# Reading a nanobody's grip on kinesin light chain, one edit at a time

The target is kinesin light chain, and the binder is a nanobody; residues are numbered sequentially along each chain.

Target sequence: MYGKKGQYEQAIKYYEESLKMNKLVYQDEPHPNVANTFNDLGNVYNAYKQYDQAIKCYEESLMMSKLIYQDEPHPDVAAPLDGLGLAYNAKGQYEMAIKYHEESLKLNKLIYQDEPHPSIADSFNNLGLTYRYKGQYEQAIRYYEESLKINKLIYHIEPHPIVAVSFNNLGLAYRAKGQYDQAINYLIQALKLLS

Starting nanobody: QVQLQESGGGLVQPGGSLRLSCAASGSTDSIKFMGWYRQVPGKERELVATIISNGKTLFADSARGRFTISRGNAKNTVYLQMNNLKPEDTAVYYCWSRLGFFDSEETWGQGTQVTVSS

Co-folded model of the target and the binder:
């Protein structure tokens, strides 16, 4: 069956050609376009469930972005950290996933000066996801609640799909914890926002 | 062919200093990265510090502020100055080189033991 698999393979080919062109244009000097291309290739590999390849790409992006920005907080450093967190979570290496997501969260708080921002909400959601997969449902709920709070502040005009995702994640975590009344309440709220 | 030869390891007291050196030989004109990794038995190698050909550096969080990395006059030699050493710094330290961002061929030294006694 080609479909979705063929789309990933075509995207990989596209980004590999882009890296060849980046080498010609930027030689072997650090550049944000090269770092972003590695991060995007990492995202494709991660979606294709080729997690070791994704990690390698994110590590290249992270190294290059750190060389470019040094000690300056920057979104191009935070993005591959989140990618690494997602890939390690998918491999069941939850401690590594938490480390990378916490590093990204710390960086995003510096970048946005702790104002409500989608990147901060995403970092909390990713930590919630990792703790849920680790089986630590109370901690997962705390992180999902932080993510929900921030998304409501950003998207105060309802409905918004990201708020429904937050409700769904809380519902799944409460269900896994055995608190079914609370789980049903959140899942109904998620469905109402999507309909 | 790139070959790396380390020196300068040894035994030191907590709070002390060591200077590691690494000399590269062979086809060294294309080397973009030179630096140091370390390995505690039973753990994966971890980056300590690296310097690229334009002089920019990276440090592990554990090394920042305590270690410095520099190139020698010949630019084929890299030094790691390690100050305020802690028992946690005890490891085998490997010189490491990499050709470039796009050509990721790596070369490793044989390693030199650094031991920080209590």
């Amino acid at each position: 069956m080609y479909g979705k698999k063929g789309q990933y393979e075509q995207a990989i080919k596209y980004y590999e050609e882009s890296l060849k062109m980046n080498k010609l244009v930027y030689q072997d000097e650090p550049h944000p376009n090269v770092a972003n291309t590695f991060n995007d290739l990492g995202n494709v590999y991660n979606a294709y469930k080729q997690y070791d390849q994704a990690i390698k790409c994110y590590e290249e992006s992270l190294m290059m972005s750190k060389l470019i920005y040094q000690d300056e907080p920057h979104p191009d450093v935070a993005a591959p950290l989140d990618g690494l967190g997602l890939a390690y979570n998918a491999k069941g290496q939850y401690e590594m996933a938490i480390k990378y997501h916490e590093e990204s969260l710390k960086l995003n708080k510096l970048i946005y000066q702790d104002e409500p921002h989608p990147s901060i909400a995403d970092s909390f959601n990713n930590l919630g996801l990792t703790y849920r997969y680790k089986g630590q449902y109370e901690q997962a709920i705390r992180y999902y609640e932080e993510s929900l709070k921030i998304n409501k502040l950003i998207y105060h005009i309802e409905p918004h799909p990201i708020v429904a995702v937050s409700f769904n994640n809380l519902g799944l975590a409460y269900r896994a914890k055995g608190q079914y009344d609370q789980a049903i309440n959140y899942l109904i709220q998620a469905l109402k926002l999507l309909s | 062919q790139v070959q790396l030869q380390e020196s300068g390891g040894g035994l030191v007291q907590p709070g002390g200093s060591l200077r590691l050196s690494c000399a590269a030989s062979g086809s060294t004109d294309s080397i973009k990265f030179m630096g140091w990794y370390r390995q505690v038995p039973g753990k994966e190698r971890e980056l300590v510090a690296t310097i690229i050909s334009n002089g920019k550096t990276l440090f592990a969080d554990s090394a920042r502020g305590r270690f410095t990395i520099s190139r020698g006059n010949a630019k084929n030699t890299v030094y790691l100055q390690m100050n305020n050493l802690k028992p946690e710094d005890t490891a085998v330290y490997y010189c490491w080189s990499r050709l470039g961002f796009f050509d990721s061929e790596e070369t490793w030294g044989q390693g030199t033991q650094v031991t920080v006694s209590s």

Every structure and every outcome below was computed, with binding effects judged in silico by a model rather than measured at the bench.

## 1. Alanine at 58, aspartate at 102

This variant put alanine in place of Leu58 and aspartate in place of Phe102. Leu58, in CDR2, lay against the target's Lys66 and Leu67. Phe102, in CDR3, covered the target's Asn22, Lys23, Asp28 and Val34.

Per the model, the pair probably boosts affinity for the target, by a clear margin, so it became the working design. Ala58 still touched Lys66 and Leu67, while Asp102 held no lasting contact. The binder also shifted: Leu47 and Thr50 now met the target's Met63, and Thr50 reached Leu67, while Lys32 lost a hydrogen bond to the backbone of Asp28. The smaller side chains may have allowed a better overall fit, but the two edits can't be separated.

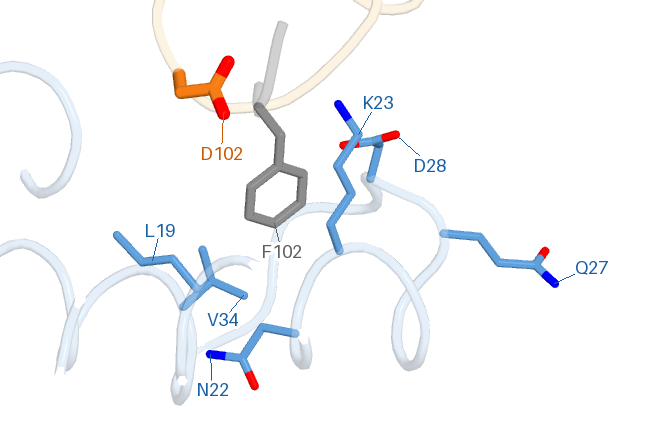
Aspartate (orange) in place of Phe102 (gray), with target residues including Asn22, Lys23, Asp28 and Val34 in blue. The close-ups each come from a single predicted structure, whose polar contacts are dashed; only those that persist from model to model count as bonds in the text.

## 2. Glutamate at 32

The single edit was glutamate in place of Lys32, in CDR1. The lysine rested on the target's Asp28 and formed a salt bridge with its Glu29.

The variant was predicted to lose a great deal of affinity, and the working design stayed as it was. The model could not settle on a reliable placement for the change. The likely reason is charge: glutamate cannot form that salt bridge, and it brings a negative group toward two acidic target residues.

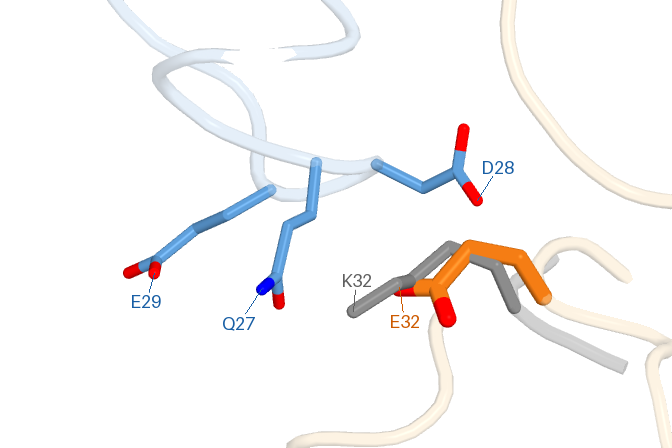
Glutamate in place of Lys32, near the target's Gln27, Asp28 and Glu29.

## 3. Tyrosine at 98

Here tyrosine stood in place of Arg98, in CDR3. The arginine made a salt bridge with the target's Glu60.

Tyrosine in place of Arg98 is expected to lower affinity sharply, so it was not kept. No trustworthy pose emerged. Tyrosine is large and can hydrogen bond, but it has no positive charge to pair with Glu60, which probably explains the loss.

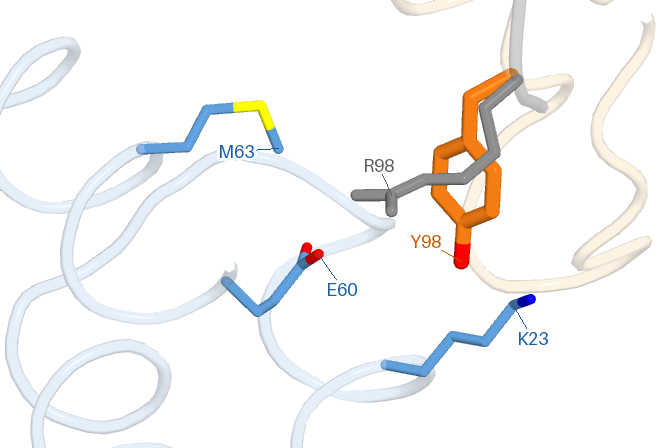
Tyrosine in place of Arg98, laid onto the earlier design's pose, near the target's Lys23, Glu60 and Met63.

## 4. Serine at 54

Serine went in place of Asn54, in CDR2. The asparagine made only slight contact with the target's Glu29.

The thing to know about this edit is that it is predicted to leave the interaction about as it was. The working design was left unchanged. Ser54 had no lasting contact with the target, and since one small polar residue replaced another at a spot doing little work, a flat result is unsurprising.

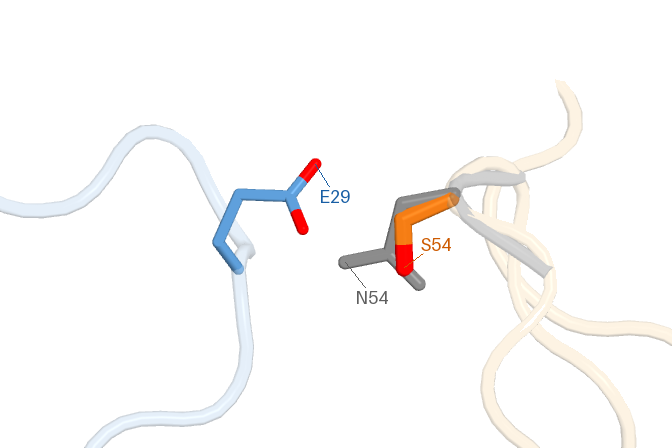
Serine in place of Asn54, near the target's Glu29.

## 5. Glutamine at 32, tryptophan at 57 and 58

Three edits came together: glutamine in place of Lys32, tryptophan in place of Thr57 and tryptophan in place of Ala58. Lys32 still had its salt bridge with the target's Glu29. Thr57 made a hydrogen bond to Gln70 through its own backbone, and Ala58 sat on Lys66 and Leu67.

The modelled interface was likely much worse than that of the working design, which was retained. With no dependable pose, the new contacts are unknown. Glutamine gives up the charge that paired with Glu29, and two bulky tryptophans may not fit where small residues sat, but the trial doesn't say which edit did the harm.

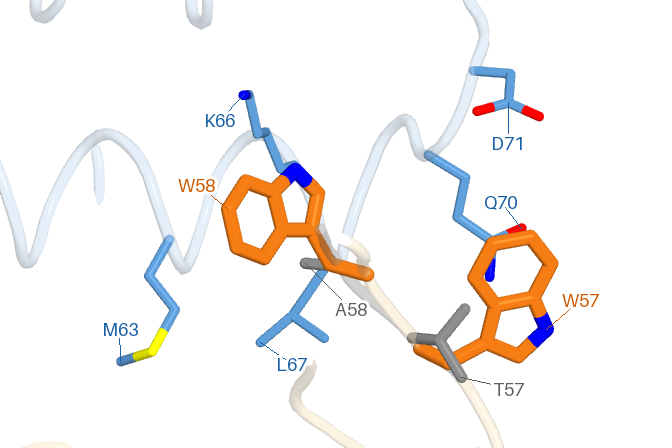
Tryptophans in place of Thr57 and Ala58, near the target's Met63, Lys66, Leu67, Gln70 and Asp71.

## 6. Asparagine at 100

Asparagine took the place of Gly100, in CDR3. The glycine only grazed the target's Asp28.

Per the model, this edit probably lowers affinity for the target by a wide margin, so the working design stood. Asn100 actually made firmer contact with Asp28, while neighboring Phe101 lost its contact with the target's Asn22. That one lost contact hardly accounts for so large a drop; a side chain where the loop had none may have strained it.

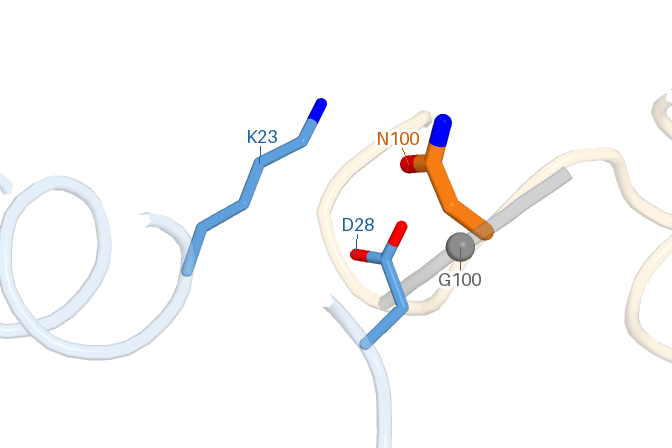
Asparagine in place of Gly100, near the target's Lys23 and Asp28.

## 7. Glutamate at 32, tryptophan at 101

This variant paired glutamate in place of Lys32 with tryptophan in place of Phe101. Lys32 contacted Asp28 and Glu29 as before. Phe101, in CDR3, was lying across the target's Asn22, Lys23, Asp28, Val34, Phe38 and Met64, with a hydrogen bond from its backbone to Asp28.

The variant was predicted to lose much of its affinity for the target, and it was set aside. The model gave no firm placement for either new side chain. Glutamate again removes a favorable charge pairing, and the larger aromatic at 101 evidently did not make up for it in this setting.

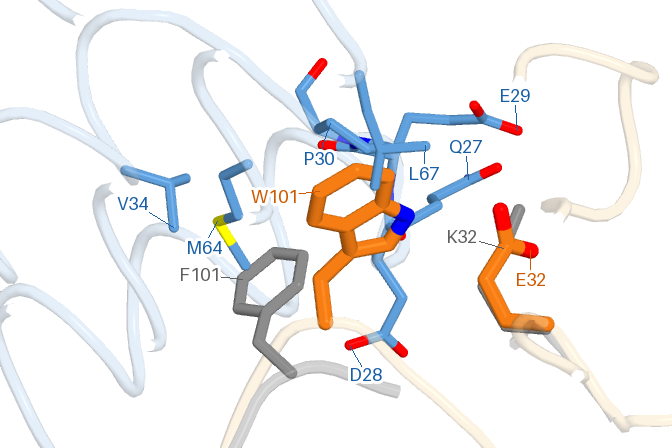
Glutamate in place of Lys32 and tryptophan in place of Phe101, laid onto the earlier design's pose, near target residues including Asp28, Glu29, Val34 and Met64.

## 8. Leucine at 33, tyrosine at 53, asparagine at 103

The edits were leucine in place of Phe33, tyrosine in place of Ser53 and asparagine in place of Asp103. Phe33, in CDR1, packed against the target's Met63 and Leu67. Ser53, in CDR2, had a marginal contact with Glu29. Asp103, in CDR3, formed a salt bridge with the target's Lys56.

Together these edits are expected to lower affinity for the target severely, and none was carried forward. The pose was too uncertain to read new contacts from. Losing an aromatic ring at 33 and a negative charge at 103 are both plausible causes, though neither was tested alone here.

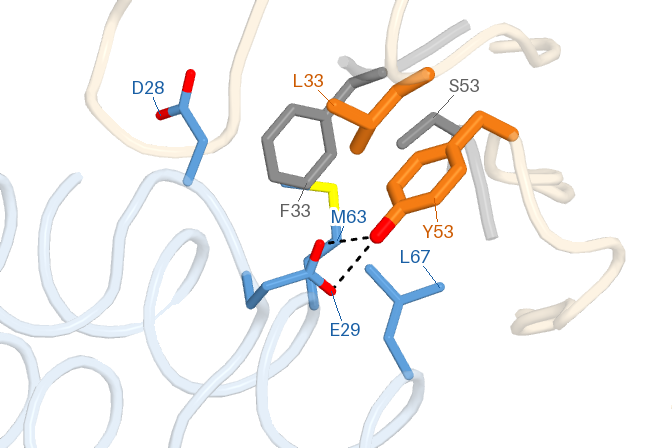
Leucine in place of Phe33 and tyrosine in place of Ser53, near the target's Asp28, Glu29, Met63 and Leu67.

## 9. Tyrosine at 32, tryptophan at 33 and 59

Tyrosine replaced Lys32, tryptophan replaced Phe33 and tryptophan replaced Phe59. Lys32 held its salt bridge with Glu29, and Phe33 its packing on Met63 and Leu67. Phe59, in CDR2, made a hydrogen bond to the target's Lys66 through its backbone.

The thing to know about this trio is that it is predicted to weaken the interaction greatly. The working design did not change. Again the model reached no confident arrangement. The lost charge at 32 and added bulk at 33 and 59 could each contribute, and the trial cannot rank them.

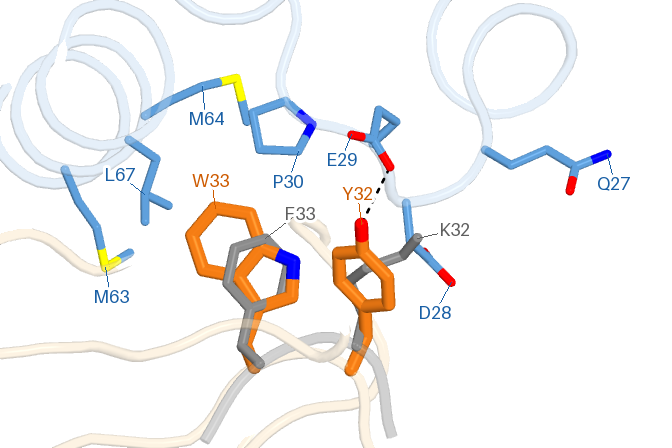
Tyrosine in place of Lys32 and tryptophan in place of Phe33, near target residues including Asp28, Glu29, Met63 and Leu67.

## 10. Glutamate at 32, glycine at 99, tryptophan at 101

This variant had glutamate in place of Lys32, glycine in place of Leu99 and tryptophan in place of Phe101. The contacts of Lys32 and Phe101 were those described in the seventh trial. Leu99, in CDR3, just brushed the target's Asp28.

The modelled interface was likely far better than that of the working design, and all three edits were carried forward. Trp101 kept every side-chain neighbor of Phe101, added Leu19, and gained a hydrogen bond to the backbone of Gln27. Not everything improved: Glu32 and Asp102 both sat near the like-charged Asp28, and Asp103 lost its salt bridge with the target's Lys56.

The seventh trial had the same edits at 32 and 101 without glycine, so Gly99 made the difference in that company. Perhaps its flexibility lets the loop seat the tryptophan.

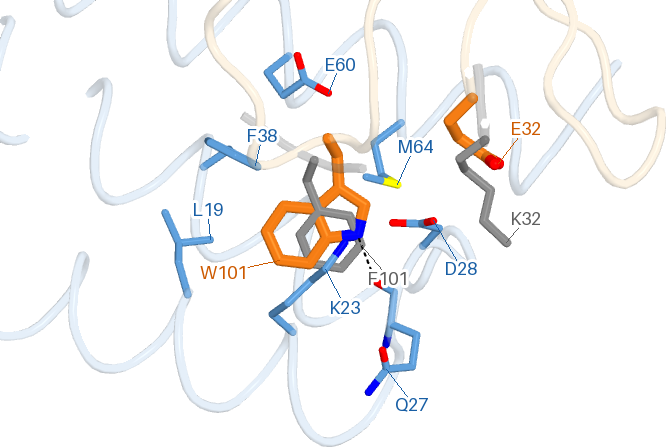
Glutamate in place of Lys32 and tryptophan in place of Phe101, near target residues including Leu19, Gln27, Asp28 and Phe38.

## 11. Leucine at 98

In the updated design, leucine went in place of Arg98, which still formed its salt bridge with the target's Glu60.

Per the model, this edit probably reduces affinity for the target drastically, and the arginine stayed. No reliable pose was found. Like the tyrosine tried earlier, leucine cannot offer Glu60 a positive charge, the simplest explanation for both results.

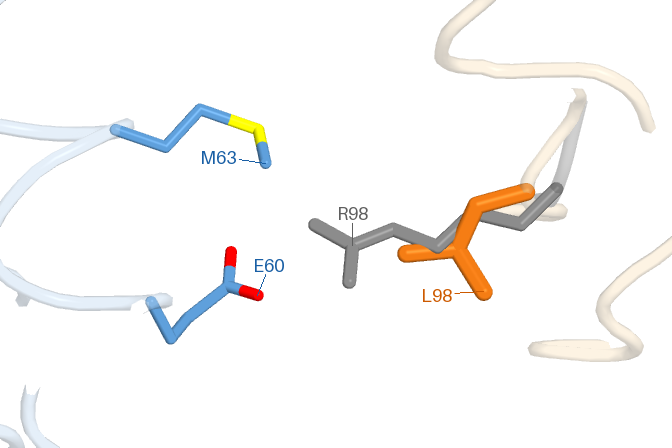
Leucine in place of Arg98, laid onto the earlier design's pose, near the target's Glu60 and Met63.

## 12. Phenylalanine at 52, asparagine at 57, aspartate at 58

All three edits fell in CDR2: phenylalanine in place of Ile52, asparagine in place of Thr57 and aspartate in place of Ala58. Ile52 packed on the target's Pro30 and Leu67, Thr57 kept its backbone hydrogen bond to Gln70, and Ala58 touched Lys66 and Leu67.

The variant was predicted to lose affinity heavily, so the working design was kept. Its interface could not be placed with confidence. A larger ring at 52 may crowd the site, and a charged group suits greasy Leu67 poorly, but the blame can't be divided.

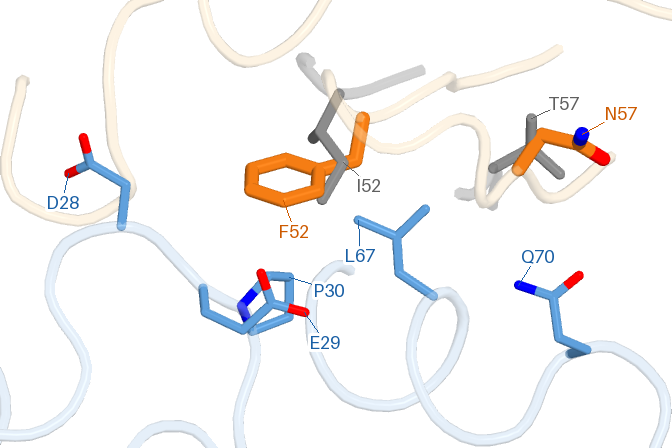
Phenylalanine in place of Ile52 and asparagine in place of Thr57, near target residues including Pro30, Leu67 and Gln70.

## 13. Proline at 57, tyrosine at 101

Proline went in place of Thr57, and tyrosine in place of Trp101. The threonine supplied the backbone hydrogen bond to Gln70; the tryptophan supplied the broad CDR3 contact and the hydrogen bond to the backbone of Gln27.

These edits together are expected to lower affinity for the target dramatically, and neither was adopted. The model offered no pose worth interpreting. Proline restricts the backbone, and tyrosine has a smaller aromatic surface than tryptophan; either could matter.

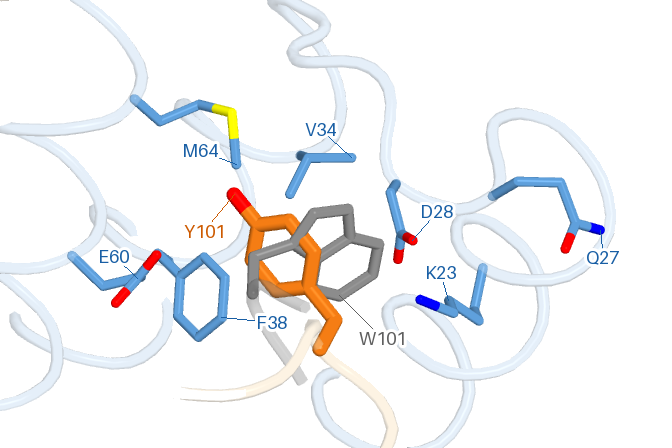
Tyrosine in place of Trp101, laid onto the earlier design's pose, near target residues including Gln27, Asp28, Val34 and Phe38.

## 14. Glycine at 30

Glycine stood in for Ser30, in CDR1, a residue with no lasting contact with the target.

The thing to know about this edit is that it is predicted to leave the interaction essentially alone. The working design remained in place. Gly30 made no lasting contact either, which fits the lack of change.

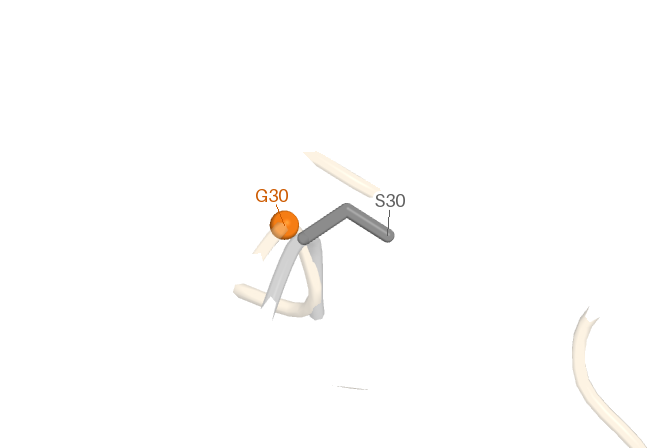
Glycine in place of Ser30, with no target residue close enough to be drawn.

## 15. Valine at 52, tyrosine at 57

Valine replaced Ile52 and tyrosine replaced Thr57. The isoleucine packed on Pro30 and Leu67; the threonine bonded to Gln70 through its backbone.

The modelled interface was likely worse than that of the working design, plainly though not drastically, and the edits were dropped. Val52 kept Leu67 but lost Pro30, as a shorter side chain might. Tyr57 preserved the backbone bond to Gln70. Elsewhere, Glu44 gained a hydrogen bond to the target's Tyr88 and Thr50 a contact with Leu67, neither enough to compensate.

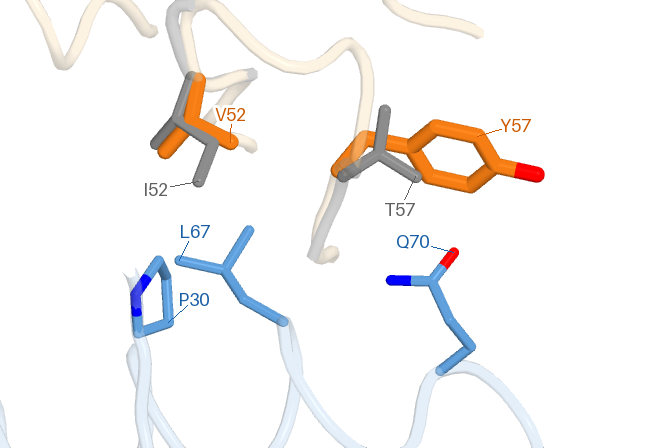
Valine in place of Ile52 and tyrosine in place of Thr57, near the target's Pro30, Leu67 and Gln70.

## 16. Tyrosine at 33

The edit was tyrosine in place of Phe33, whose ring packed on the target's Met63 and Leu67.

The variant was predicted to gain affinity for the target, by a clear margin, and became the working design. Tyr33 packed on the same two residues, so the listed contacts do not explain the gain. The added hydroxyl may suit a partly exposed, polar edge of the site.

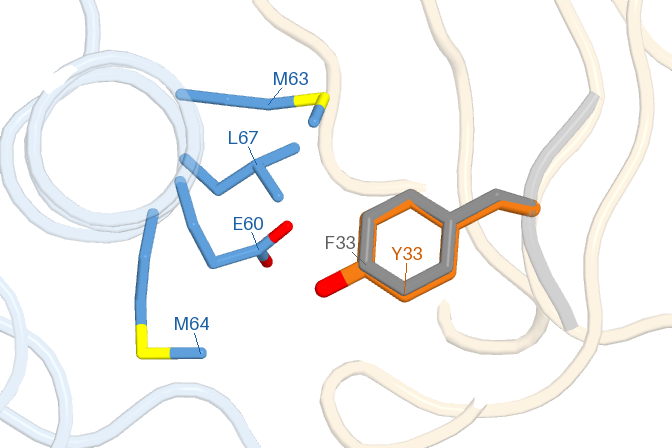
Tyrosine in place of Phe33, near the target's Glu60, Met63, Met64 and Leu67.

## What this target wants from a binder

The sixteenth variant was the best overall, predicted to be far better than the starting nanobody. It carries Glu32, Tyr33, Ala58, Gly99, Trp101 and Asp102.

Best design: QVQLQESGGGLVQPGGSLRLSCAASGSTDSIEYMGWYRQVPGKERELVATIISNGKTAFADSARGRFTISRGNAKNTVYLQMNNLKPEDTAVYYCWSRGGWDDSEETWGQGTQVTVSS

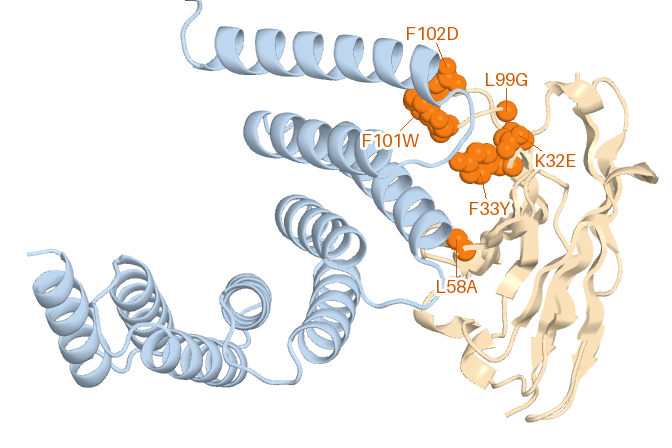
The whole complex, with the target in pale blue, the nanobody in pale orange and the side chains that differ from the start as orange spheres.

The predictions favor a CDR3 with a broad aromatic at 101, reaching across Leu19, Val34, Phe38 and Met64 of the target. Tryptophan did this well alongside Gly99, and failed without it when Glu32 was also present. Position 98 calls for a positive charge facing Glu60: tyrosine and leucine each failed there alone. Gly100 is best left without a side chain.

In CDR1, position 33 favors an aromatic of moderate size over Met63 and Leu67, with tyrosine ahead of phenylalanine. Leucine and tryptophan fared badly there, though only in combinations. Position 32 depends on its surroundings: glutamate failed alone, yet was part of the best design.

In CDR2, the safest reading is to keep Ile52 against Pro30 and Leu67, keep the backbone bond from position 57 to Gln70, and keep position 58 small. Those edits always came in groups, so their separate effects remain uncertain. Positions 30 and 54 look tolerant of small residues.

Above all, the predictions warn against giving up a charge that faces an opposite one, and against adding bulk to a fitted loop without giving it room.